# Nanobody substitutions at the DnaA interface

Target, the chromosomal replication initiator protein DnaA from Rhizobium sp. YS-1r: MHASDHRAELAEHCAYQAVQTVFGWLSIEQMRKPLRKHKDAQLARQIAIRIMAEELAVDQRQVSRMQKRQRTNIHFALQTVNERLEDSVFRAAYERMAADARTAYARAMREAA

Starting nanobody, numbered sequentially along its chain: QVQLQESGGGLVQAGGSLRLSCAASGNIPVLLYVGWYRQAPGKERELVASIFLVGIINYADSVKGRFTISRDNAKNTVYLQMNSLKPEDTAVYYCAATSNPGLSRGYGSEEGYDYWGQGTQVTVSS

Predicted starting complex, target first:
Amino acid sequence: MHASDHRAELAEHCAYQAVQTVFGWLSIEQMRKPLRKHKDAQLARQIAIRIMAEELAVDQRQVSRMQKRQRTNIHFALQTVNERLEDSVFRAAYERMAADARTAYARAMREAA
Amino acid sequence: QVQLQESGGGLVQAGGSLRLSCAASGNIPVLLYVGWYRQAPGKERELVASIFLVGIINYADSVKGRFTISRDNAKNTVYLQMNSLKPEDTAVYYCAATSNPGLSRGYGSEEGYDYWGQGTQVTVSS
Repeated sequence: MHASDHRAELAEHCAYQAVQTVFGWLSIEQMRKPLRKHKDAQLARQIAIRIMAEELAVDQRQVSRMQKRQRTNIHFALQTVNERLEDSVFRAAYERMAADARTAYARAMREAA
Repeated sequence: QVQLQESGGGLVQAGGSLRLSCAASGNIPVLLYVGWYRQAPGKERELVASIFLVGIINYADSVKGRFTISRDNAKNTVYLQMNSLKPEDTAVYYCAATSNPGLSRGYGSEEGYDYWGQGTQVTVSS
């Protein structure tokens, strides 16, 4: 396994765990593979995608591979979350999840070093 | 100290409408999950409606199509519009909220809410 793949996998783990602190009724698997009818799980996944790409600096091509989605689907998720960030309640939740993910990721990277 | 205050309850004839309000006061974190619960005498408290984040809304089957939950972030208030009321809707209605909707919320546990209101009586006469 390449070092960049390991970092991206850690980032994914940290992102989904952070999202789970707000979407506490969802399992990680439900968020990674949401059913079409489950709007909450679909939103949770989109948030995790944005955290990986925008907060933890995972390259979008790598995010696409890990999520098994085409790059156009990644761009759609980013656009959707960007639009929802205009709402103050959503923004507060997002920023808490992003901060948790950054903290967890920084800790995980130090421990791996 | 954070407090939730319900208002808008009362006596109404079947088929009528009421609008409940849940106002949060004090220096509180942003409430991410807000639910309306009700409890009739001799029954367990049950979820009626909830609102999470940007419009992720759930209703009990018994109130779908008749009740509407909404929020006004500027007023820090959540509303429950209750239309086509039935005698079976008679209960004390409580609002509950949390800023920390973690794992404890997986099955609607009442233990997962940080804040509860005192309740407002809704009585629907036939």

All structures and binding outcomes here were computational predictions, and none was checked by experiment.

## CDR2 and the target's aromatic loop

The first candidate put leucine in place of Phe52, a CDR2 residue that lay against the target's Val22, Phe23 and Trp25. As a result, predicted affinity fell below that of the starting design, which served as the reference. Leucine still reached both target aromatics but not Val22, and the binder's Leu53 lost touch with Phe23. A branched side chain probably covered this greasy patch less fully than a flat ring.

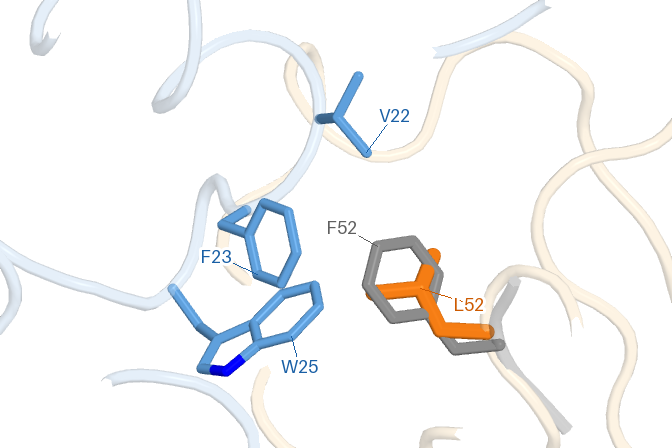
Leucine (orange) in place of Phe52 (gray), with the target's Val22, Phe23 and Trp25 (blue). Throughout, dashed lines are the polar contacts of just the one model drawn; a bond that most other predictions lack is treated as absent in the text.

Threonine in place of Phe52 altered the same contacts with the target's Val22, Phe23 and Trp25. Against the reference, this candidate likely lost on binding by a wide margin. It could not be placed reliably on the target. Threonine is short and partly polar, and presumably left much of the hydrophobic patch uncovered.

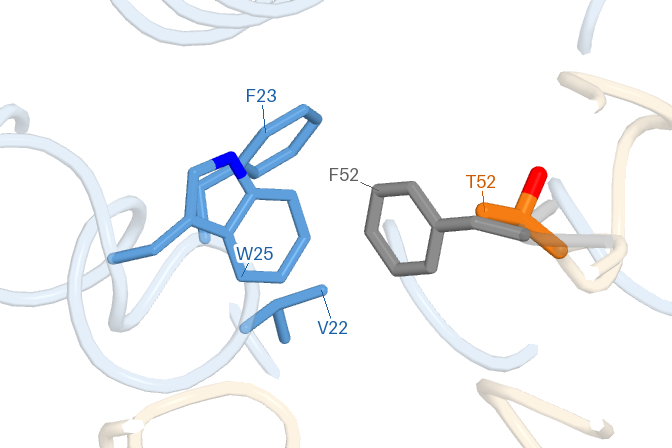
Threonine in place of Phe52, overlaid on the reference pose, with the target's Val22, Phe23 and Trp25.

Next came valine in place of Gly55, a CDR2 residue with no consistent target contact. With this substitution, interaction with the target was predicted to be favored, and the candidate became the reference. Val55 rested against the target's Arg84, whose long hydrocarbon stem can accept a nonpolar partner. Elsewhere, the binder's Val54 reached the target's Val89, Ile56 shifted from the target's Asp40 to Lys39, and framework Asn73 gained a hydrogen bond to the target's Ser88. Filling an empty spot seemed to have helped seat the whole loop.

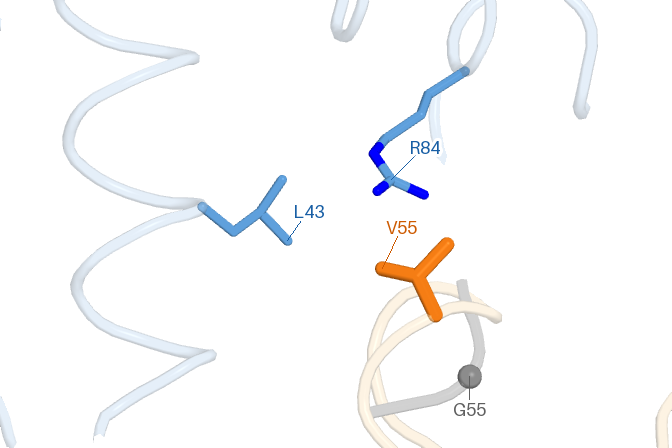
Valine in place of Gly55, with the target's Leu43 and Arg84.

One candidate combined isoleucine in place of Phe52, the ring on the target's Val22, Phe23 and Trp25, with tyrosine in place of Asn100, a CDR3 residue that only grazed the target's Arg96. Benchmarked against the reference, it ranked far lower for predicted binding. No dependable pose emerged. Losing the ring was a plausible cause, given the earlier results, but the bulky tyrosine could also have contributed.

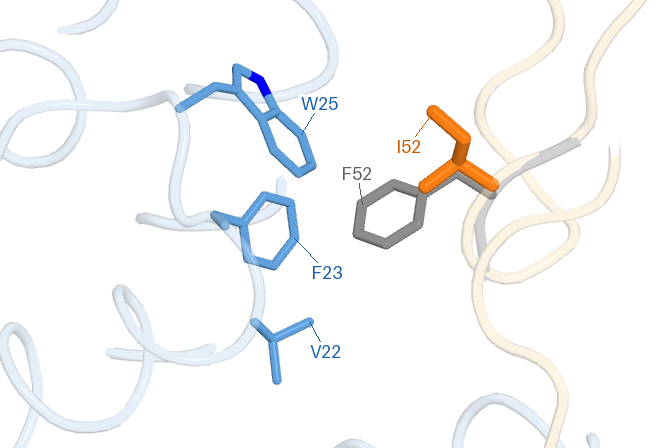
Isoleucine in place of Phe52, with the target's Val22, Phe23 and Trp25.

## CDR3 near the target's Val22 and Arg96

Valine in place of Pro101 changed a CDR3 residue that sat on the target's Val22. This candidate was expected to bind much worse than the reference. Valine kept that contact and added the target's Trp25, while the binder's Asn73 lost its bond to the target's Ser88. These contacts hardly explained so large a drop. Proline restricts the backbone, so it may have been holding CDR3 in a suitable shape.

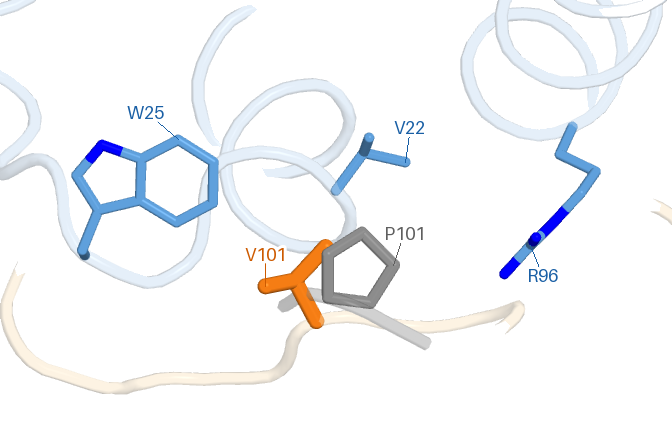
Valine in place of Pro101, with the target's Val22, Trp25 and Arg96.

Arginine in place of Ser99 was paired with glutamate in place of Gly102. Ser99 had formed a backbone hydrogen bond with the target's Arg96, and Gly102 had skimmed the target's Gln20, Thr21, Val22 and Gly24. The computed verdict was a large loss of affinity. Arg99 merely brushed the target's Arg96, and Glu102 its Thr21. The binder's Ile56 regained the target's Asp40, but framework Arg71 left the target's Val89 and Asn73 lost its bond to the target's Ser88. Repulsion between the arginines, or crowding where glycine had fitted, might have been responsible.

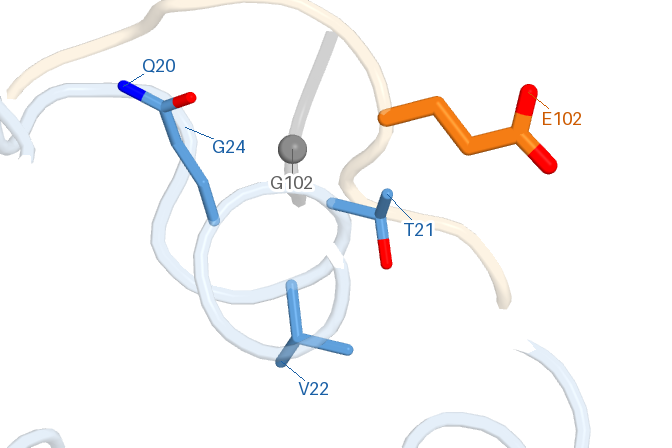
Glutamate in place of Gly102, with the target's Gln20, Thr21, Val22 and Gly24.

## CDR1, CDR2 and the surface around the target's Phe90

The next candidate carried isoleucine in place of Leu32 and tyrosine in place of Leu53. Leu32, in CDR1, had touched the target's Ala93, and Leu53, in CDR2, its Phe23 and Phe90. With both substitutions, much of the predicted affinity was lost. The complex had no trustworthy arrangement. Tyrosine may have been too large and polar for the space beside the target's rings, although isoleucine's different branching could not be ruled out.

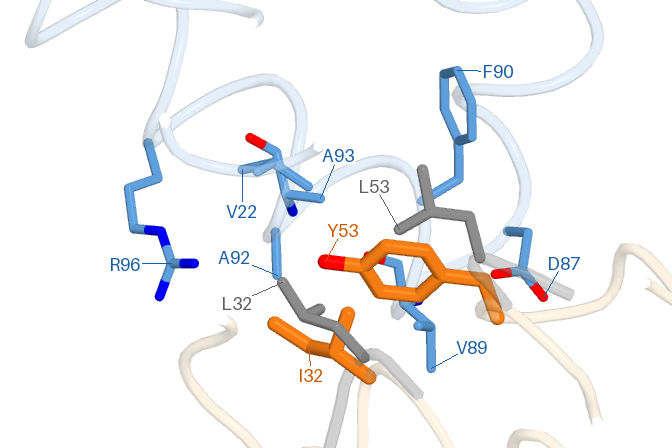
Tyrosine in place of Leu53 and isoleucine in place of Leu32, overlaid on the reference pose, with target residues including Val22, Phe90 and Ala93.

Methionine in place of Leu32, the contact with the target's Ala93, came with leucine in place of Val55, the contact with its Arg84. Against the reference, the pair likely lost on binding. Both side chains reached further, Met32 adding the target's Val22 and Arg96, and Leu55 its Phe90. The binder's Ile56 regained the target's Asp40, but Asn73 again lost its bond to the target's Ser88. Either longer side chain might have nudged the binder out of position, so extra contact did not necessarily mean a better fit.

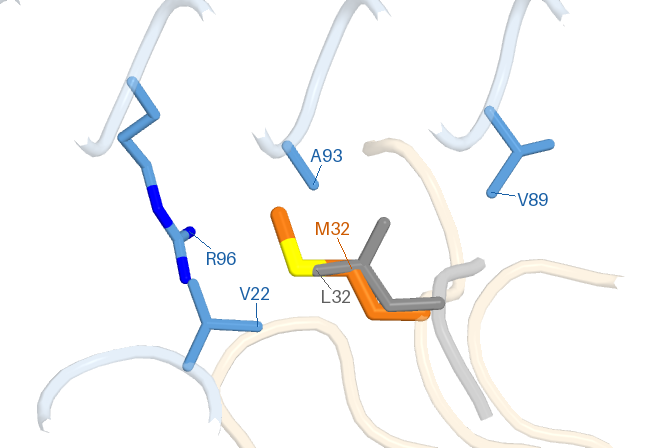
Methionine in place of Leu32, with the target's Val22, Val89, Ala93 and Arg96.

Serine in place of Val54 was tried with leucine in place of Ser104. Val54, in CDR2, had leaned on the target's Asp87 and Val89, while Ser104, in CDR3, had only grazed its Gly24 and Trp25. Modelled interaction with the target was favored, and this candidate became the reference, retaining Val55. Ser54 formed a hydrogen bond with the target's Asp87, and Leu104 settled against its Trp25. The binder's Val55 also gained the target's Leu43 and Phe90, and Ile56 its Asp40. A hydroxyl suits a carboxylate and a leucine suits an indole ring, so both substitutions may have helped, but neither was tested alone.

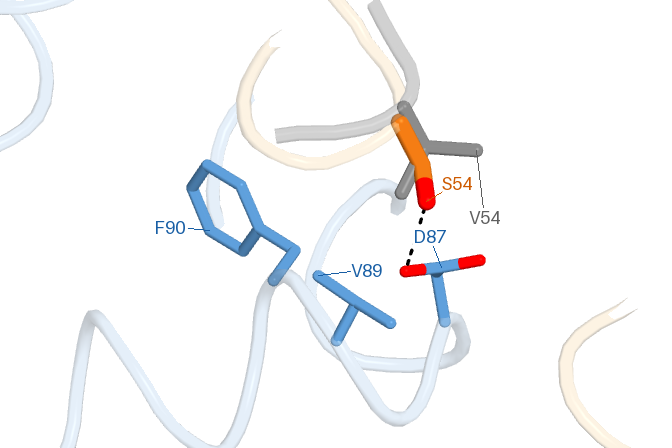
Serine in place of Val54, with the target's Asp87, Val89 and Phe90.

## CDR3 and the region of the target's Trp25 and Asp40

Valine in place of Thr98 changed a CDR3 residue that had no regular contact with the target. Compared with the reference, it ranked lower for predicted binding. Valine made no such contact either, but the neighboring Ser99 lost its backbone hydrogen bond to the target's Arg96. The two side chains are similar in shape, so threonine's hydroxyl may have supported the loop from within.

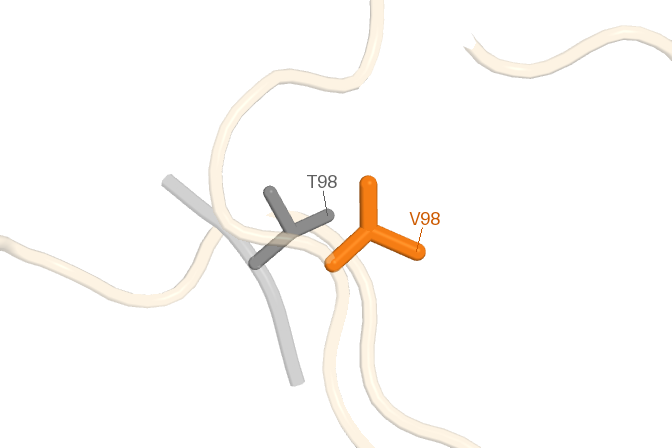
Valine in place of Thr98, with no target residue near enough to show.

Proline in place of Gly108 altered another CDR3 position without a lasting target contact. The candidate probably bound about as well as the reference and was not kept. Proline also stayed clear of the target, and the loop apparently tolerated a stiffer backbone here.

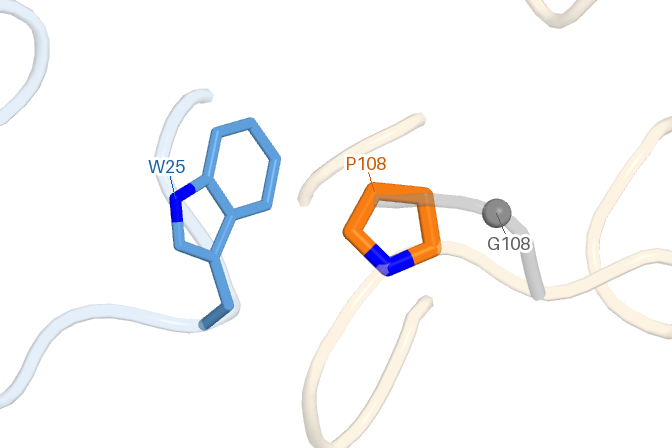
Proline in place of Gly108, with the reference overlaid on the new pose and the target's Trp25 shown.

Arginine in place of Ile56 replaced a CDR2 side chain that spanned the target's Lys39, Asp40 and Leu43. The prediction pointed to a loss of affinity. Arginine formed a salt bridge with the target's Asp40 and touched its Trp25, but gave up Lys39 and Leu43. The binder's Ser54 and Asn73 also lost their bonds to the target's Asp87 and Ser88, respectively, and Val55 left the target's Phe90. The new charge pair seemingly could not make up for the disturbance around it.

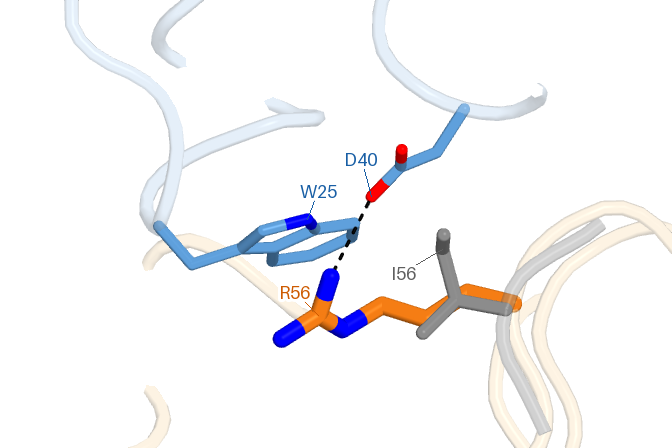
Arginine in place of Ile56, with the reference overlaid on the new pose and the target's Trp25 and Asp40 shown.

Arginine in place of Tyr33 removed a CDR1 ring that lay against the target's Trp25. Predicted affinity was neither gained nor lost, and the reference stood. Arginine found no consistent partner on the target. The tyrosine contact was perhaps dispensable because the binder's Phe52, Leu104 and Tyr107 also covered that tryptophan.

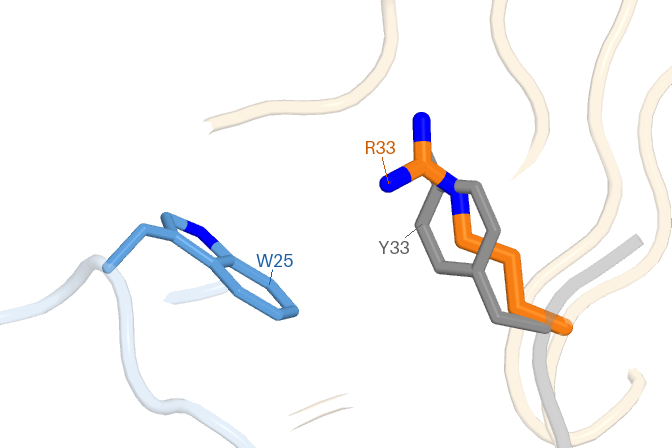
Arginine in place of Tyr33, with the target's Trp25.

Two earlier substitutions were then combined: leucine in place of Phe52, which touched the target's Val22, Phe23 and Trp25, and valine in place of Thr98, which stood away from the target. This candidate likely lost to the reference on binding, as each substitution had when tried alone. Leu52 held only the target's Trp25, Val98 stayed out of contact, and the binder's Gly102 moved its backbone hydrogen bond from the target's Thr21 to Val22. Thinner coverage of the hydrophobic patch was again a likely factor. The binder's Ser99 kept its bond this time, so breaking it was not an inevitable effect of Val98.

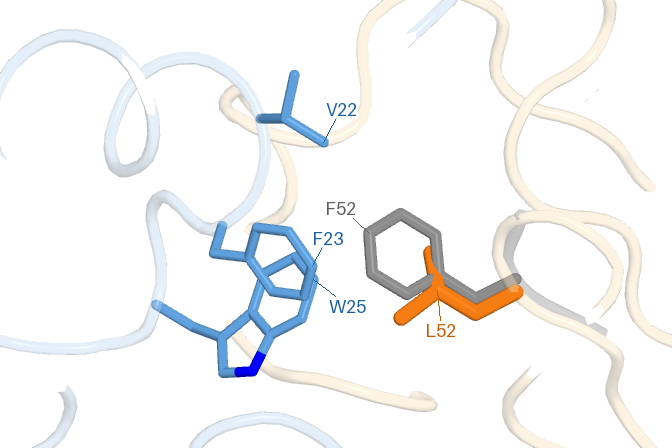
Leucine in place of Phe52, with the target's Val22, Phe23 and Trp25.

Methionine in place of Phe52 accompanied valine in place of Pro101. Both original residues had touched the target's Val22, and Phe52 also its Phe23 and Trp25. Interaction was predicted to be strongly disfavored. Met52 kept the aromatics but missed Val22, which Val101 still reached. The binder's Ile56 left the target's Lys39, Tyr107 left the target's Trp25, and Gly102 lost its bond to the target's Thr21. Because Val101 alone had brought a large predicted drop, methionine's share was uncertain.

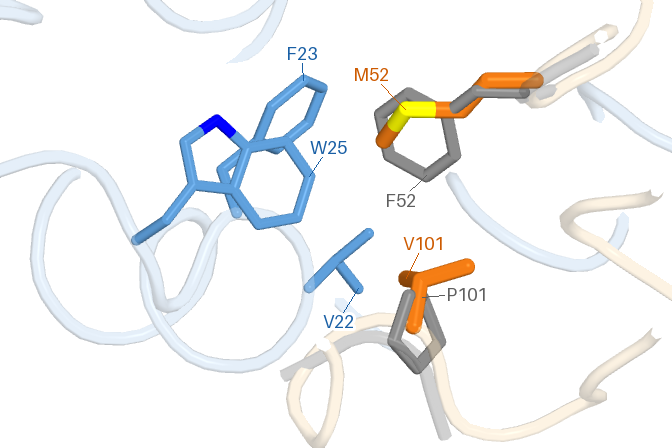
Methionine in place of Phe52 and valine in place of Pro101, with the target's Val22, Phe23 and Trp25.

Tyrosine in place of Gly106 enlarged a CDR3 residue that lightly brushed the target's Trp25. Measured against the reference in the predictions, it ranked about equally for binding and was set aside. Tyrosine made only the same glancing contact, suggesting that the position had room for a ring but little for it to grip.

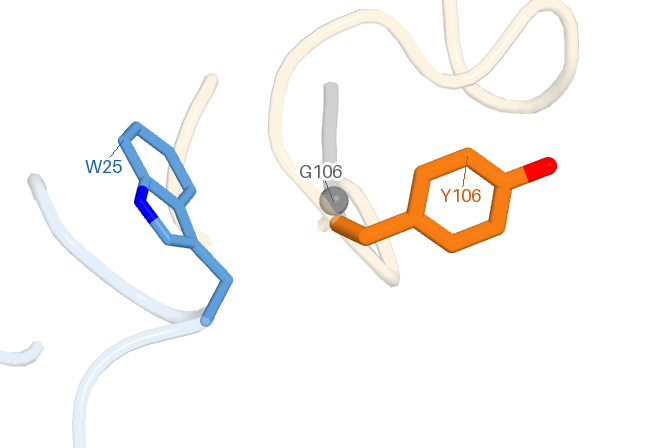
Tyrosine in place of Gly106, with the target's Trp25.

## CDR1 and CDR2 against the target's helices

Isoleucine in place of Val30 lengthened a CDR1 side chain resting on the target's Val89 and Ala92. The candidate was expected to bind about equally well, leaving the reference unchanged. Isoleucine kept the same partners, so this small nonpolar patch apparently accepted an extra carbon without rewarding it.

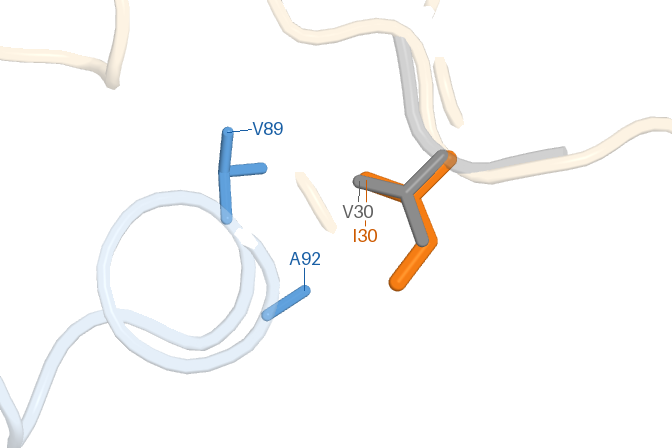
Isoleucine in place of Val30, with the target's Val89 and Ala92.

Tryptophan in place of Val30 was joined by tyrosine in place of Ile56. Val30 had touched the target's Val89 and Ala92, and Ile56 its Lys39, Asp40 and Leu43. The computed result was a large loss of affinity. Trp30 made no stable target contact. Tyr56 kept isoleucine's partners and added a hydrogen bond to the backbone of the target's Lys39, but the binder's Val55 lost the target's Leu43 and Phe90. Tryptophan may have been too bulky for its patch, and tyrosine may have displaced its neighbor; their effects could not be separated.

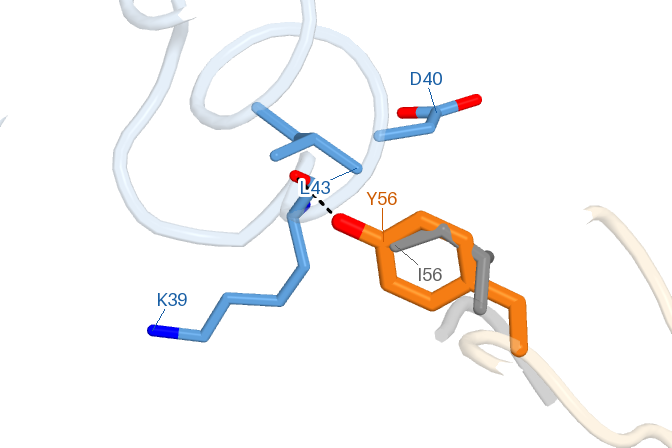
Tyrosine in place of Ile56, with the target's Lys39, Asp40 and Leu43.

Threonine in place of Leu53 was combined with arginine in place of Ser99. Leu53 had nestled among the target's Val22, Phe23, Phe90 and Ala93, and Ser99 had made the backbone hydrogen bond with its Arg96. As a result of these substitutions, predicted affinity fell sharply. No reliable binding arrangement was found. Threonine probably underfilled the hydrophobic pocket, and arginine may have repelled the target's Arg96, but either could have dominated.

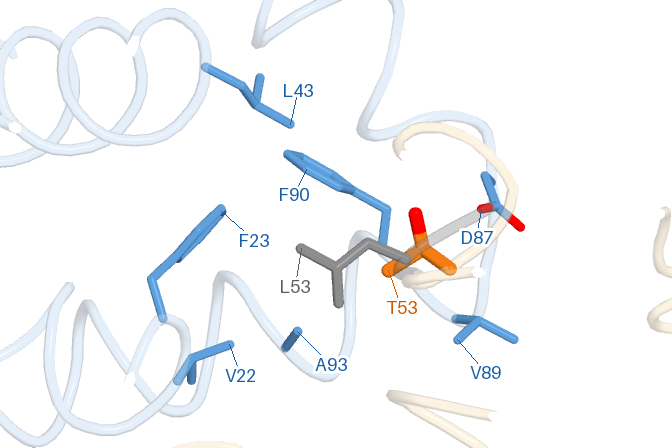
Threonine in place of Leu53, overlaid with target residues including Val22, Phe23, Phe90 and Ala93.

## The interface as a whole

The best design carried serine in place of Val54, valine in place of Gly55 and leucine in place of Ser104. It ranked far above the starting nanobody for predicted binding, and its interface was modelled with confidence.

Its sequence was: QVQLQESGGGLVQAGGSLRLSCAASGNIPVLLYVGWYRQAPGKERELVASIFLSVIINYADSVKGRFTISRDNAKNTVYLQMNSLKPEDTAVYYCAATSNPGLLRGYGSEEGYDYWGQGTQVTVSS

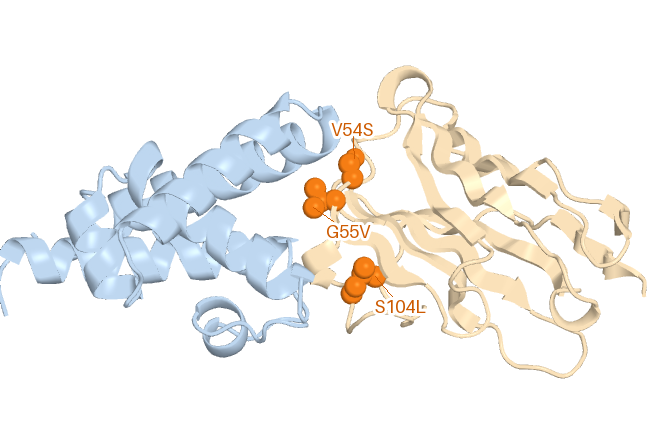
The final complex, with the target in pale blue, the binder in pale orange and the side chains that differ from the start as orange spheres.

The predictions favored a hydrophobic center built on CDR2. The binder's aromatic Phe52 covered the target's Val22, Phe23 and Trp25, while the aliphatic Leu53 fitted beside the target's Phe23 and Phe90. Compact, branched side chains suited binder positions 55 and 56, facing the target's Leu43, Arg84 and Phe90 on one side and Lys39 and Asp40 on the other. In CDR1, valine or isoleucine served at position 30, and leucine remained the preferred choice at 32.

Around that center, the favored design offered a small hydroxyl at position 54 for the target's Asp87, with framework Asn73 bonding to the target's Asp87 and Ser88. In CDR3 it kept Thr98, Ser99, Pro101 and Gly102, and laid Leu104 and Tyr107 against the target's Trp25. Binder positions 33, 106 and 108 accepted the substitutions tried without predicted benefit.

The predictions argued against removing the ring at binder position 52, replacing Pro101 or Thr98 with valine, or putting arginine at 56. Arginine at 99, tryptophan at 30 and tyrosine or threonine at 53 also looked unfavorable, though each was seen only alongside another substitution. Added contacts, even a salt bridge, were not favored when they came at the expense of the surrounding fit.